# Mutating a minibinder against a bacterial sensory transduction regulator

The target is a bacterial sensory transduction regulator.

Target sequence: MPSWYELREHARTQYELDRTEDDWFSLLWTYESGRTQQIVVTRYESFDQEWVEFRSFVCKEADMNPRVALRRNADLGLGALALDEDGDYALIHRAPLATMDQDEFALPLRALATIADQMEIQQTARDEF

Starting binder sequence: MLTAAELIARDDEDLSDEELEALIAILEAELERMKAERRRRGGGGSSEEDQKAYRRVPFRIAKARNRLRKR

Predicted structure:
Amino acid sequence: MPSWYELREHARTQYELDRTEDDWFSLLWTYESGRTQQIVVTRYESFDQEWVEFRSFVCKEADMNPRVALRRNADLGLGALALDEDGDYALIHRAPLATMDQDEFALPLRALATIADQMEIQQTARDEF
Amino acid sequence: MLTAAELIARDDEDLSDEELEALIAILEAELERMKAERRRRGGGGSSEEDQKAYRRVPFRIAKARNRLRKR
Repeated sequence: MPSWYELREHARTQYELDRTEDDWFSLLWTYESGRTQQIVVTRYESFDQEWVEFRSFVCKEADMNPRVALRRNADLGLGALALDEDGDYALIHRAPLATMDQDEFALPLRALATIADQMEIQQTARDEF
Repeated sequence: MLTAAELIARDDEDLSDEELEALIAILEAELERMKAERRRRGGGGSSEEDQKAYRRVPFRIAKARNRLRKR
């Protein structure tokens, strides 16, 4: 099981990072189309454990009806769609650090990037994140 | 120039590049204050509100930085 530090350093070798900080980093996922998706990975503490949160922007509050958002949430294979205090819908995945396999942490990143970008296209037809 | 509260409250798409840079500086300063407070308290766990901020503030910084990059 990696520590947070080991996970972050692994990410530094595998992805294009934009910011790297003690408790978080951001990466830029670039698709063949030229579209980009930003993912923020954050360490936090809850239930006496370290957790890792993967978060990516989807669209503004005005771009998606809350009922639509709730229905999409019920069908997600990974992640949860949430409206944050800044008026943004975000796709969020959280897991205890202790359960993460260093070689397998790439799956949540790829999944979130793909899902969030598809939702952004469907709701806005823009590339804002 | 907008106040800190006004910068935080606005949609990033409505901010100029200068205002986005100011917003980022404000958010980075807030994050540093939270880290310093955690160190000063020593050994104590963070509150639920602190943990929410530790997730929200970095995300807001990243969004603002990405907006600047795409302009």

All structures and binding effects described here are predicted by computation, and none has been measured.

## A62Y/K63Y

The starting binder is the first template. In its third helix, the backbone of A62 hydrogen-bonds to target Q38, and K63 forms salt bridges with target D84 and D88. With tyrosine at both positions, predicted binding is far weaker, and the template stays.

The model finds no reliable placement for this variant. Added bulk and lost charge are both plausible causes, but the paired mutations cannot separate them.

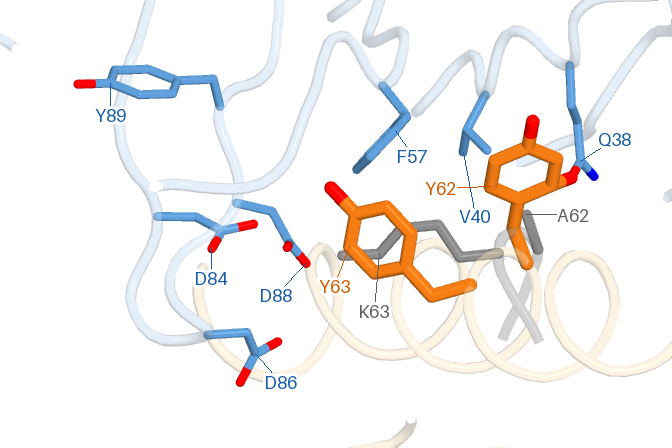
A62Y/K63Y near target Q38, F57, D84 and D88, with old side chains gray, new ones orange and target residues blue. Throughout, dashed lines are the polar contacts of just the one model drawn; only those that persist from model to model count as bonds in the text.

## D11P

D11, in a binder loop, forms a salt bridge with target K60. Proline here leaves the modelled interaction about the same and is not kept.

P11 makes no lasting contact, but binder E13 now pairs with target K60. A neighboring acid appears able to stand in for the lost one.

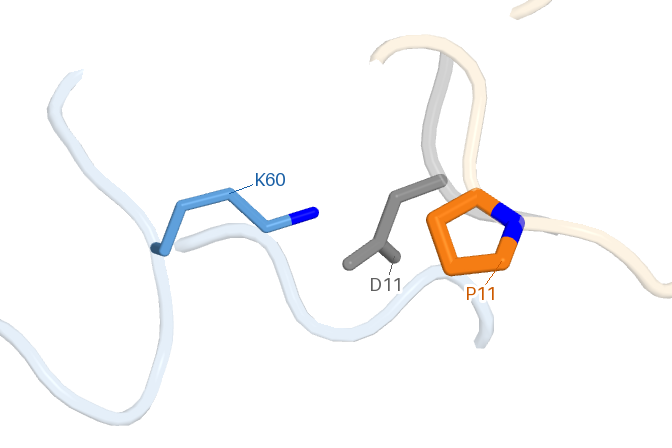
D11P shown with target K60.

## A62H

Binder A62, whose backbone bonds to target Q38, now changes alone, to histidine. The calculation strongly disfavors this variant, so alanine remains.

No dependable bound structure emerges. The likely explanation is that a ring does not fit where the helix lies close to the target, which could also account for A62Y/K63Y.

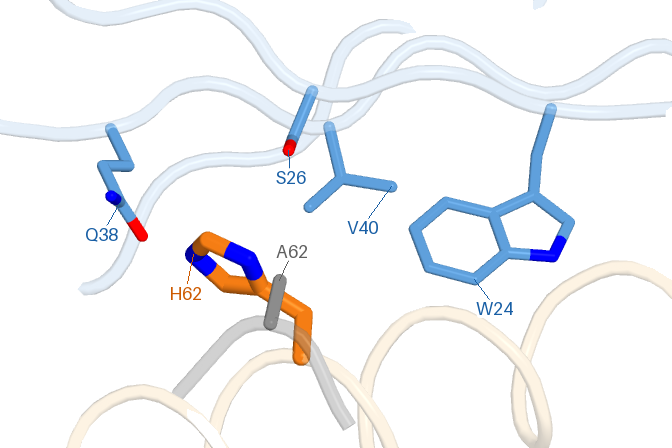
A62H among target W24, S26, Q38 and V40.

## F59K

F59, in the binder's third helix, rests against target V40, R55, S56, F57 and A90. When it becomes lysine, predicted binding is weaker, and the mutation is dropped.

Of those partners, K59 keeps only target R55, placing positive charges close together. Repulsion probably adds to the cost of giving up the ring's nonpolar packing.

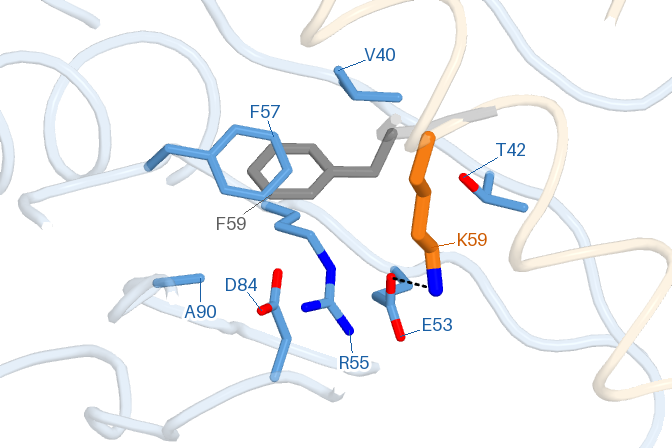
F59K beside target V40, R55, F57 and A90.

## R56H/I61N

On the same helix, binder R56 pairs with target D86, and I61 lies against target W24. With histidine and asparagine in their places, the variant is much less likely to bind, by the model, and is set aside.

Its position on the target is too uncertain to read contacts from. The mutations remove a full positive charge and a hydrophobic side chain, and either loss could matter.

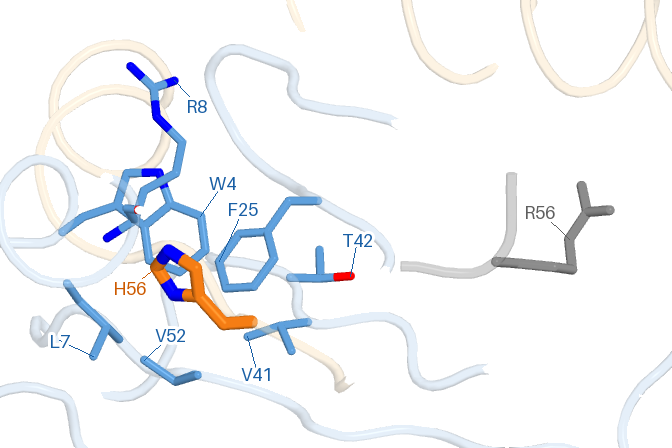
R56H with the variant laid onto the template's pose, showing target W4, L7, R8 and F25.

## R55Q/F59N

Binder R55 touches target Y44 and forms a salt bridge with target E53, but sits near the target's positive R55 and R94. Binder F59 covers the patch around target V40 and F57. Changing them to glutamine and asparagine makes little difference to predicted binding, and the template stands.

Q55 now meets target T42, while N59 touches target F57. A ring at 59 is therefore dispensable in this combination, perhaps because relief of repulsion at 55 offsets the lost packing.

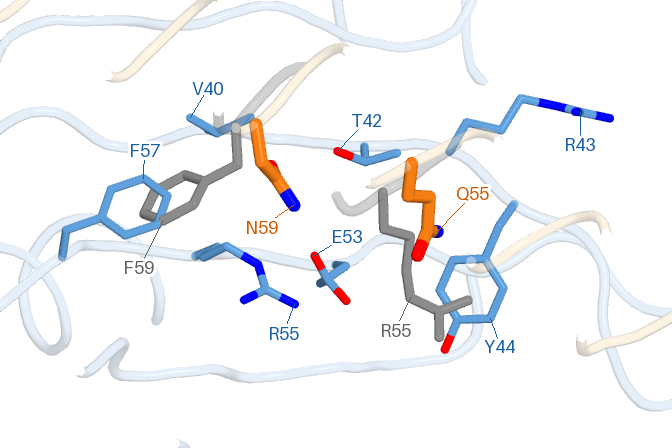
R55Q/F59N with target T42, Y44, E53, R55 and F57.

## A62S

Serine adds a hydroxyl to binder A62, the backbone partner of target Q38. The calculation is essentially indifferent, and alanine is retained.

S62 only grazes target W24, S26, Q38 and V40. Compared with histidine, this suggests that small size matters more here than polarity.

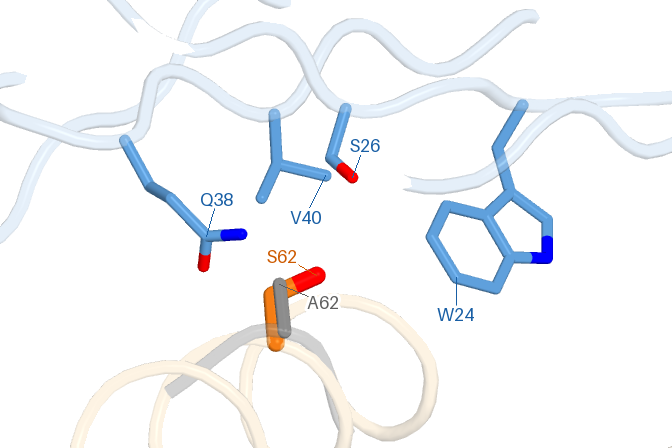
A62S among target W24, S26, Q38 and V40.

## R56K/N66D

Binder R56 bridges to target D86, and N66, further along the helix, leans on target Q38. With lysine and aspartate, predicted binding holds roughly level, and neither mutation is adopted.

K56 pairs with target E85 instead, and D66 still touches target Q38. The target's acidic loop seems to offer alternative partners for a positive side chain.

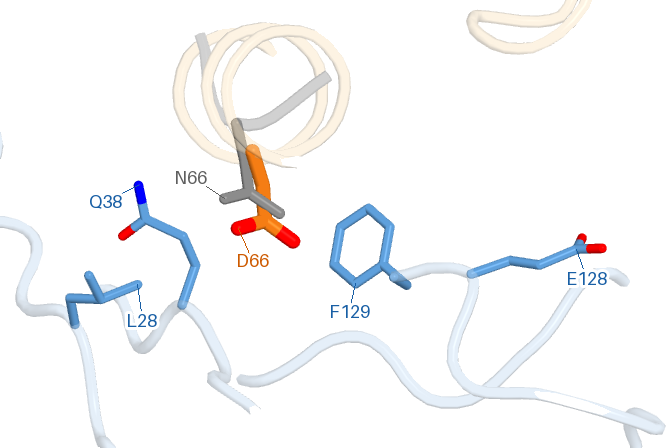
N66D near target L28, Q38, E128 and F129.

## K35S

K35, in the binder's second helix, only brushes target E21 and D22. Shortening it to serine has no clear effect on the modelled interaction, so the template is unchanged.

S35 has no persistent partner. The lysine's marginal contact apparently contributes little.

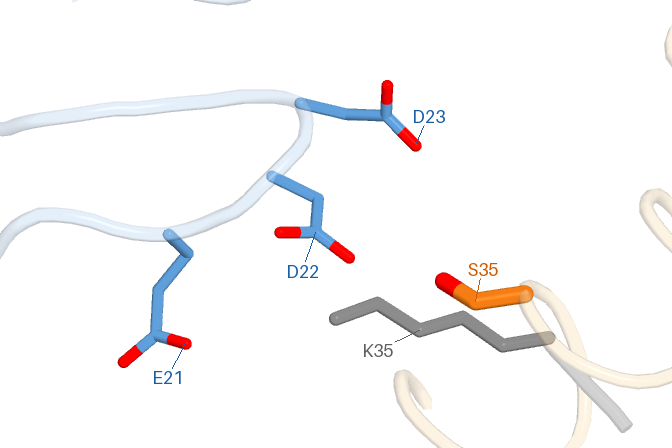
K35S with target E21, D22 and D23.

## R55Y

Binder R55, which contacts target Y44 and E53, becomes tyrosine. The mutation is computed to be unfavorable and is discarded.

Y55 makes only glancing contact with target T42, Y44 and R55, and the salt bridge from binder R60 to target D86 disappears. Glutamine also gives up the target E53 bridge yet is tolerated alongside F59N, so a poorly seated ring may matter as well as lost charge.

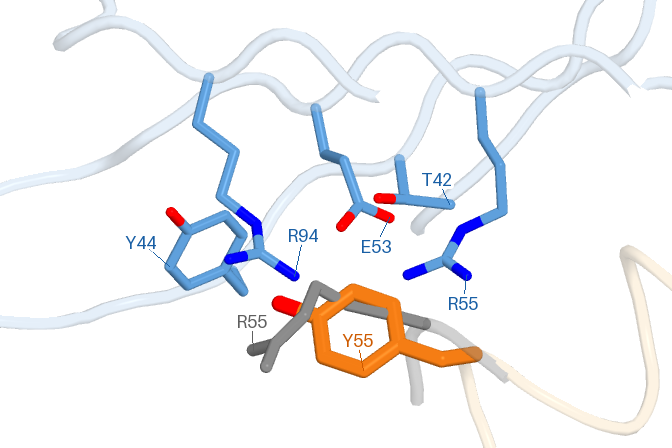
R55Y beside target T42, Y44, E53, R55 and R94.

## F59W

Tryptophan enlarges the ring of binder F59, which sits on target V40, R55, S56, F57 and A90. Predicted binding is stronger, and this variant becomes the template.

W59 preserves all those contacts and adds a hydrogen bond to target D84. Elsewhere, binder E48 gains a hydrogen bond to target S46. The indole probably suits this patch because it offers both a broad face for the nonpolar center and an NH for the acidic rim.

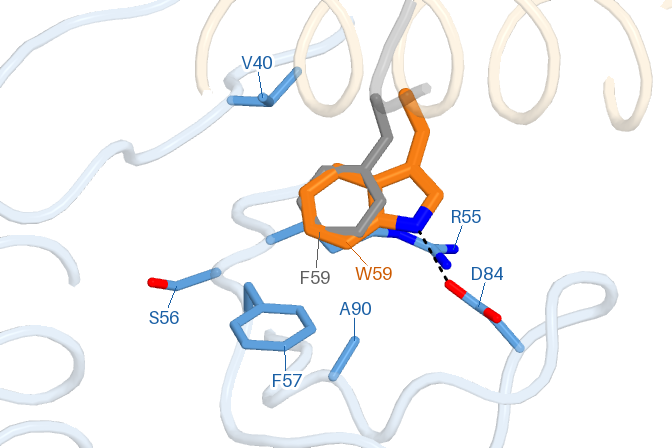
F59W with target V40, R55, S56, F57, D84 and A90.

## P58L/W59Y

Binder P58 touches target W24, next to W59 with its packing and its bond to target D84. With leucine at 58 and tyrosine at 59, the modelled interaction gets stronger, and both mutations pass into the template.

L58 reaches target T42 as well as W24. Y59 lies against target V40, T42, R55 and F57 and hydrogen-bonds to target E53 and R55. Leucine generally suits a helix better than proline, and tyrosine again combines a ring with a polar group. Either could supply the gain.

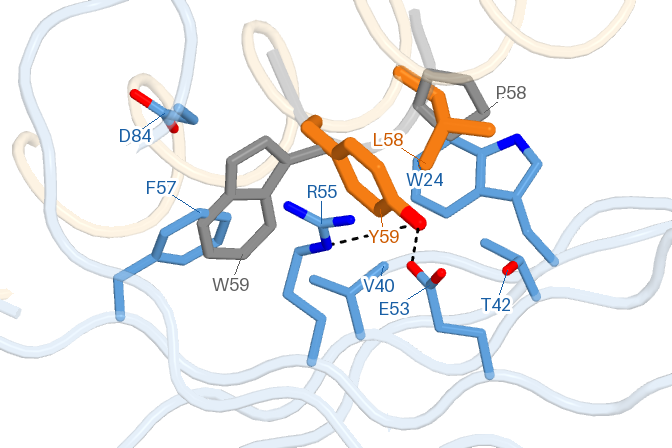
P58L/W59Y near target W24, V40, T42, E53, R55 and F57.

## L58V

Binder L58, in contact with target W24 and T42, is trimmed to valine. The calculation favors the change, making this the new template.

V58 keeps only target W24, while binder Q51 and R65 gain packing against target E45 and R19, respectively. Valine is usually the poorer helix former, so the benefit more likely comes from fit: a shorter side chain may let the rest of the helix settle against the target.

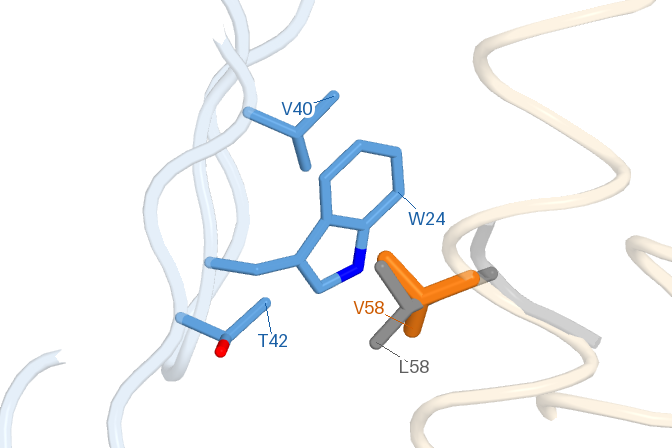
L58V beside target W24, V40 and T42.

## G43P/A62G

Binder G43 lies in a loop with no stable target contact, and A62 bonds through its backbone to target Q38. Proline at 43 with glycine at 62 weakens predicted binding, and both are left behind.

P43 still has no partner and G62 keeps the backbone bond, but binder Y59 loses its packing on target V40 and its hydrogen bond to target T42. Glycine may loosen the helix, or proline may strain the loop; this variant cannot tell which.

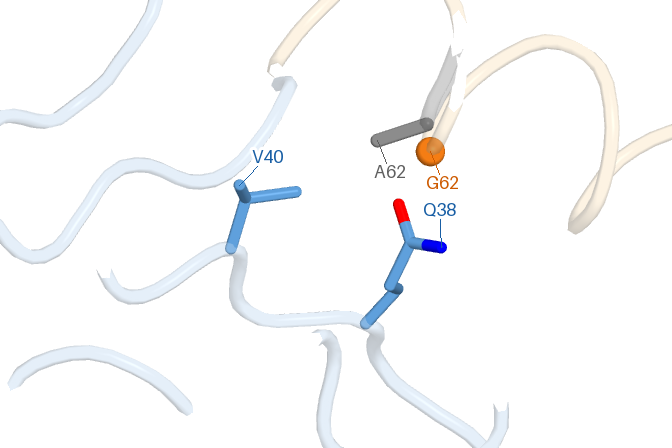
A62G with target Q38 and V40.

## R55Y/K63V

In this template, binder R55 rests on target Y44, while K63 lies along target F57 and bridges to target D84, D86 and D88. Substituting tyrosine and valine is computed to be highly unfavorable, and the template stays.

Y55 finds contacts with target D23, W24, T42 and R43. V63 touches target F57 and D88 but cannot form salt bridges. Leaving the acidic cluster without its lysine is probably costly, although R55Y is unfavorable alone in the starting binder and may share the blame.

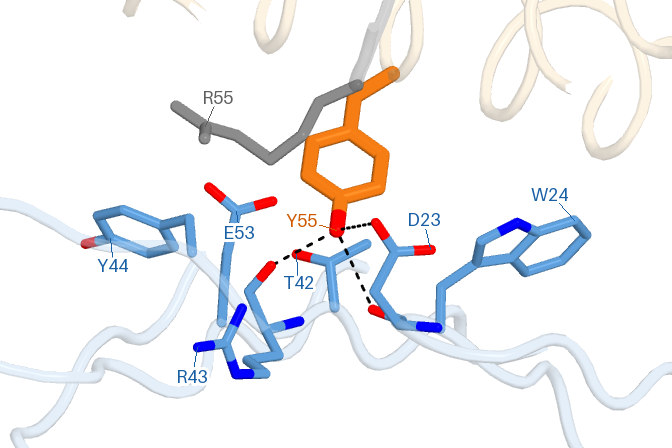
R55Y among target D23, W24, T42, R43, Y44 and E53.

## V58L/N66D

Binder V58 contacts target W24, and N66 touches target Q38 while hydrogen-bonding to the backbone of target F129. Restoring leucine and introducing aspartate makes binding less likely, by the model, so neither is kept.

L58 and D66 still meet target W24 and Q38, respectively, but the bond to target F129 is gone, as is the one from binder K70 to target T36. Undoing L58V could explain the result by itself. Aspartate, tolerated earlier alongside R56K, may also sit poorly near the target's acidic tail.

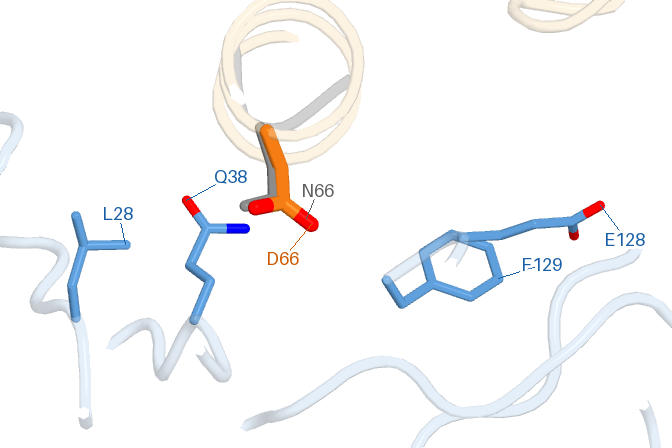
N66D shown with target L28, Q38, E128 and F129.

## Y54F

Y54, in the binder's third helix, both touches and hydrogen-bonds to target D23. Removing its hydroxyl leaves predicted binding about where it was, and tyrosine stays.

F54 only skims target D23 and W24. The hydrogen bond seems to add little, perhaps because water can satisfy the same groups.

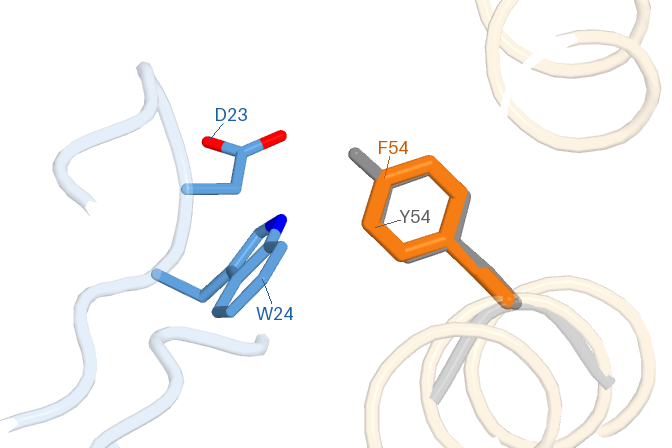
Y54F near target D23 and W24.

## The final design and what the target wants

The best design overall is the template produced by L58V. It differs from the start by P58V/F59Y, its predicted binding is far stronger, and its interface is modelled with confidence.

Final binder sequence: MLTAAELIARDDEDLSDEELEALIAILEAELERMKAERRRRGGGGSSEEDQKAYRRVVYRIAKARNRLRKR

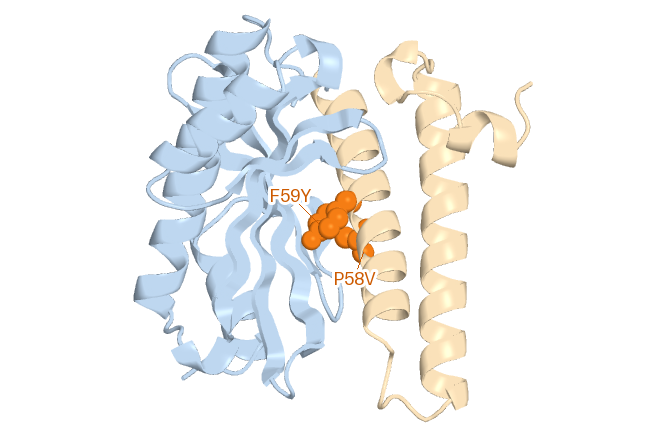
The whole final complex, with the target pale blue, the binder pale orange and the side chains that differ from the start as orange spheres.

The predictions favor an interface carried by the binder's third helix. At binder position 59, they prefer an aromatic ring with a hydrogen-bonding group, tyrosine or tryptophan, over the patch formed by target V40, R55 and F57. At 58, they favor compact, hydrophobic valine against target W24. Position 62 appears to need a small side chain, alanine or serine, next to target Q38.

Around this core, the favored design sets positive side chains against target acids: binder K63 with target D84, D86 and D88, binder R56 with target E85, and binder R65 and R69 with target D18. No variant isolates their individual contributions. Binder positions 11, 35 and 54 tolerate the mutations tried.

The calculations disfavor a bulky ring at binder position 62, lysine at 59 and tyrosine at 55. Paired mutations also suggest, less certainly, avoiding glycine at 62, a polar replacement for I61 and loss of the positive charge at 63.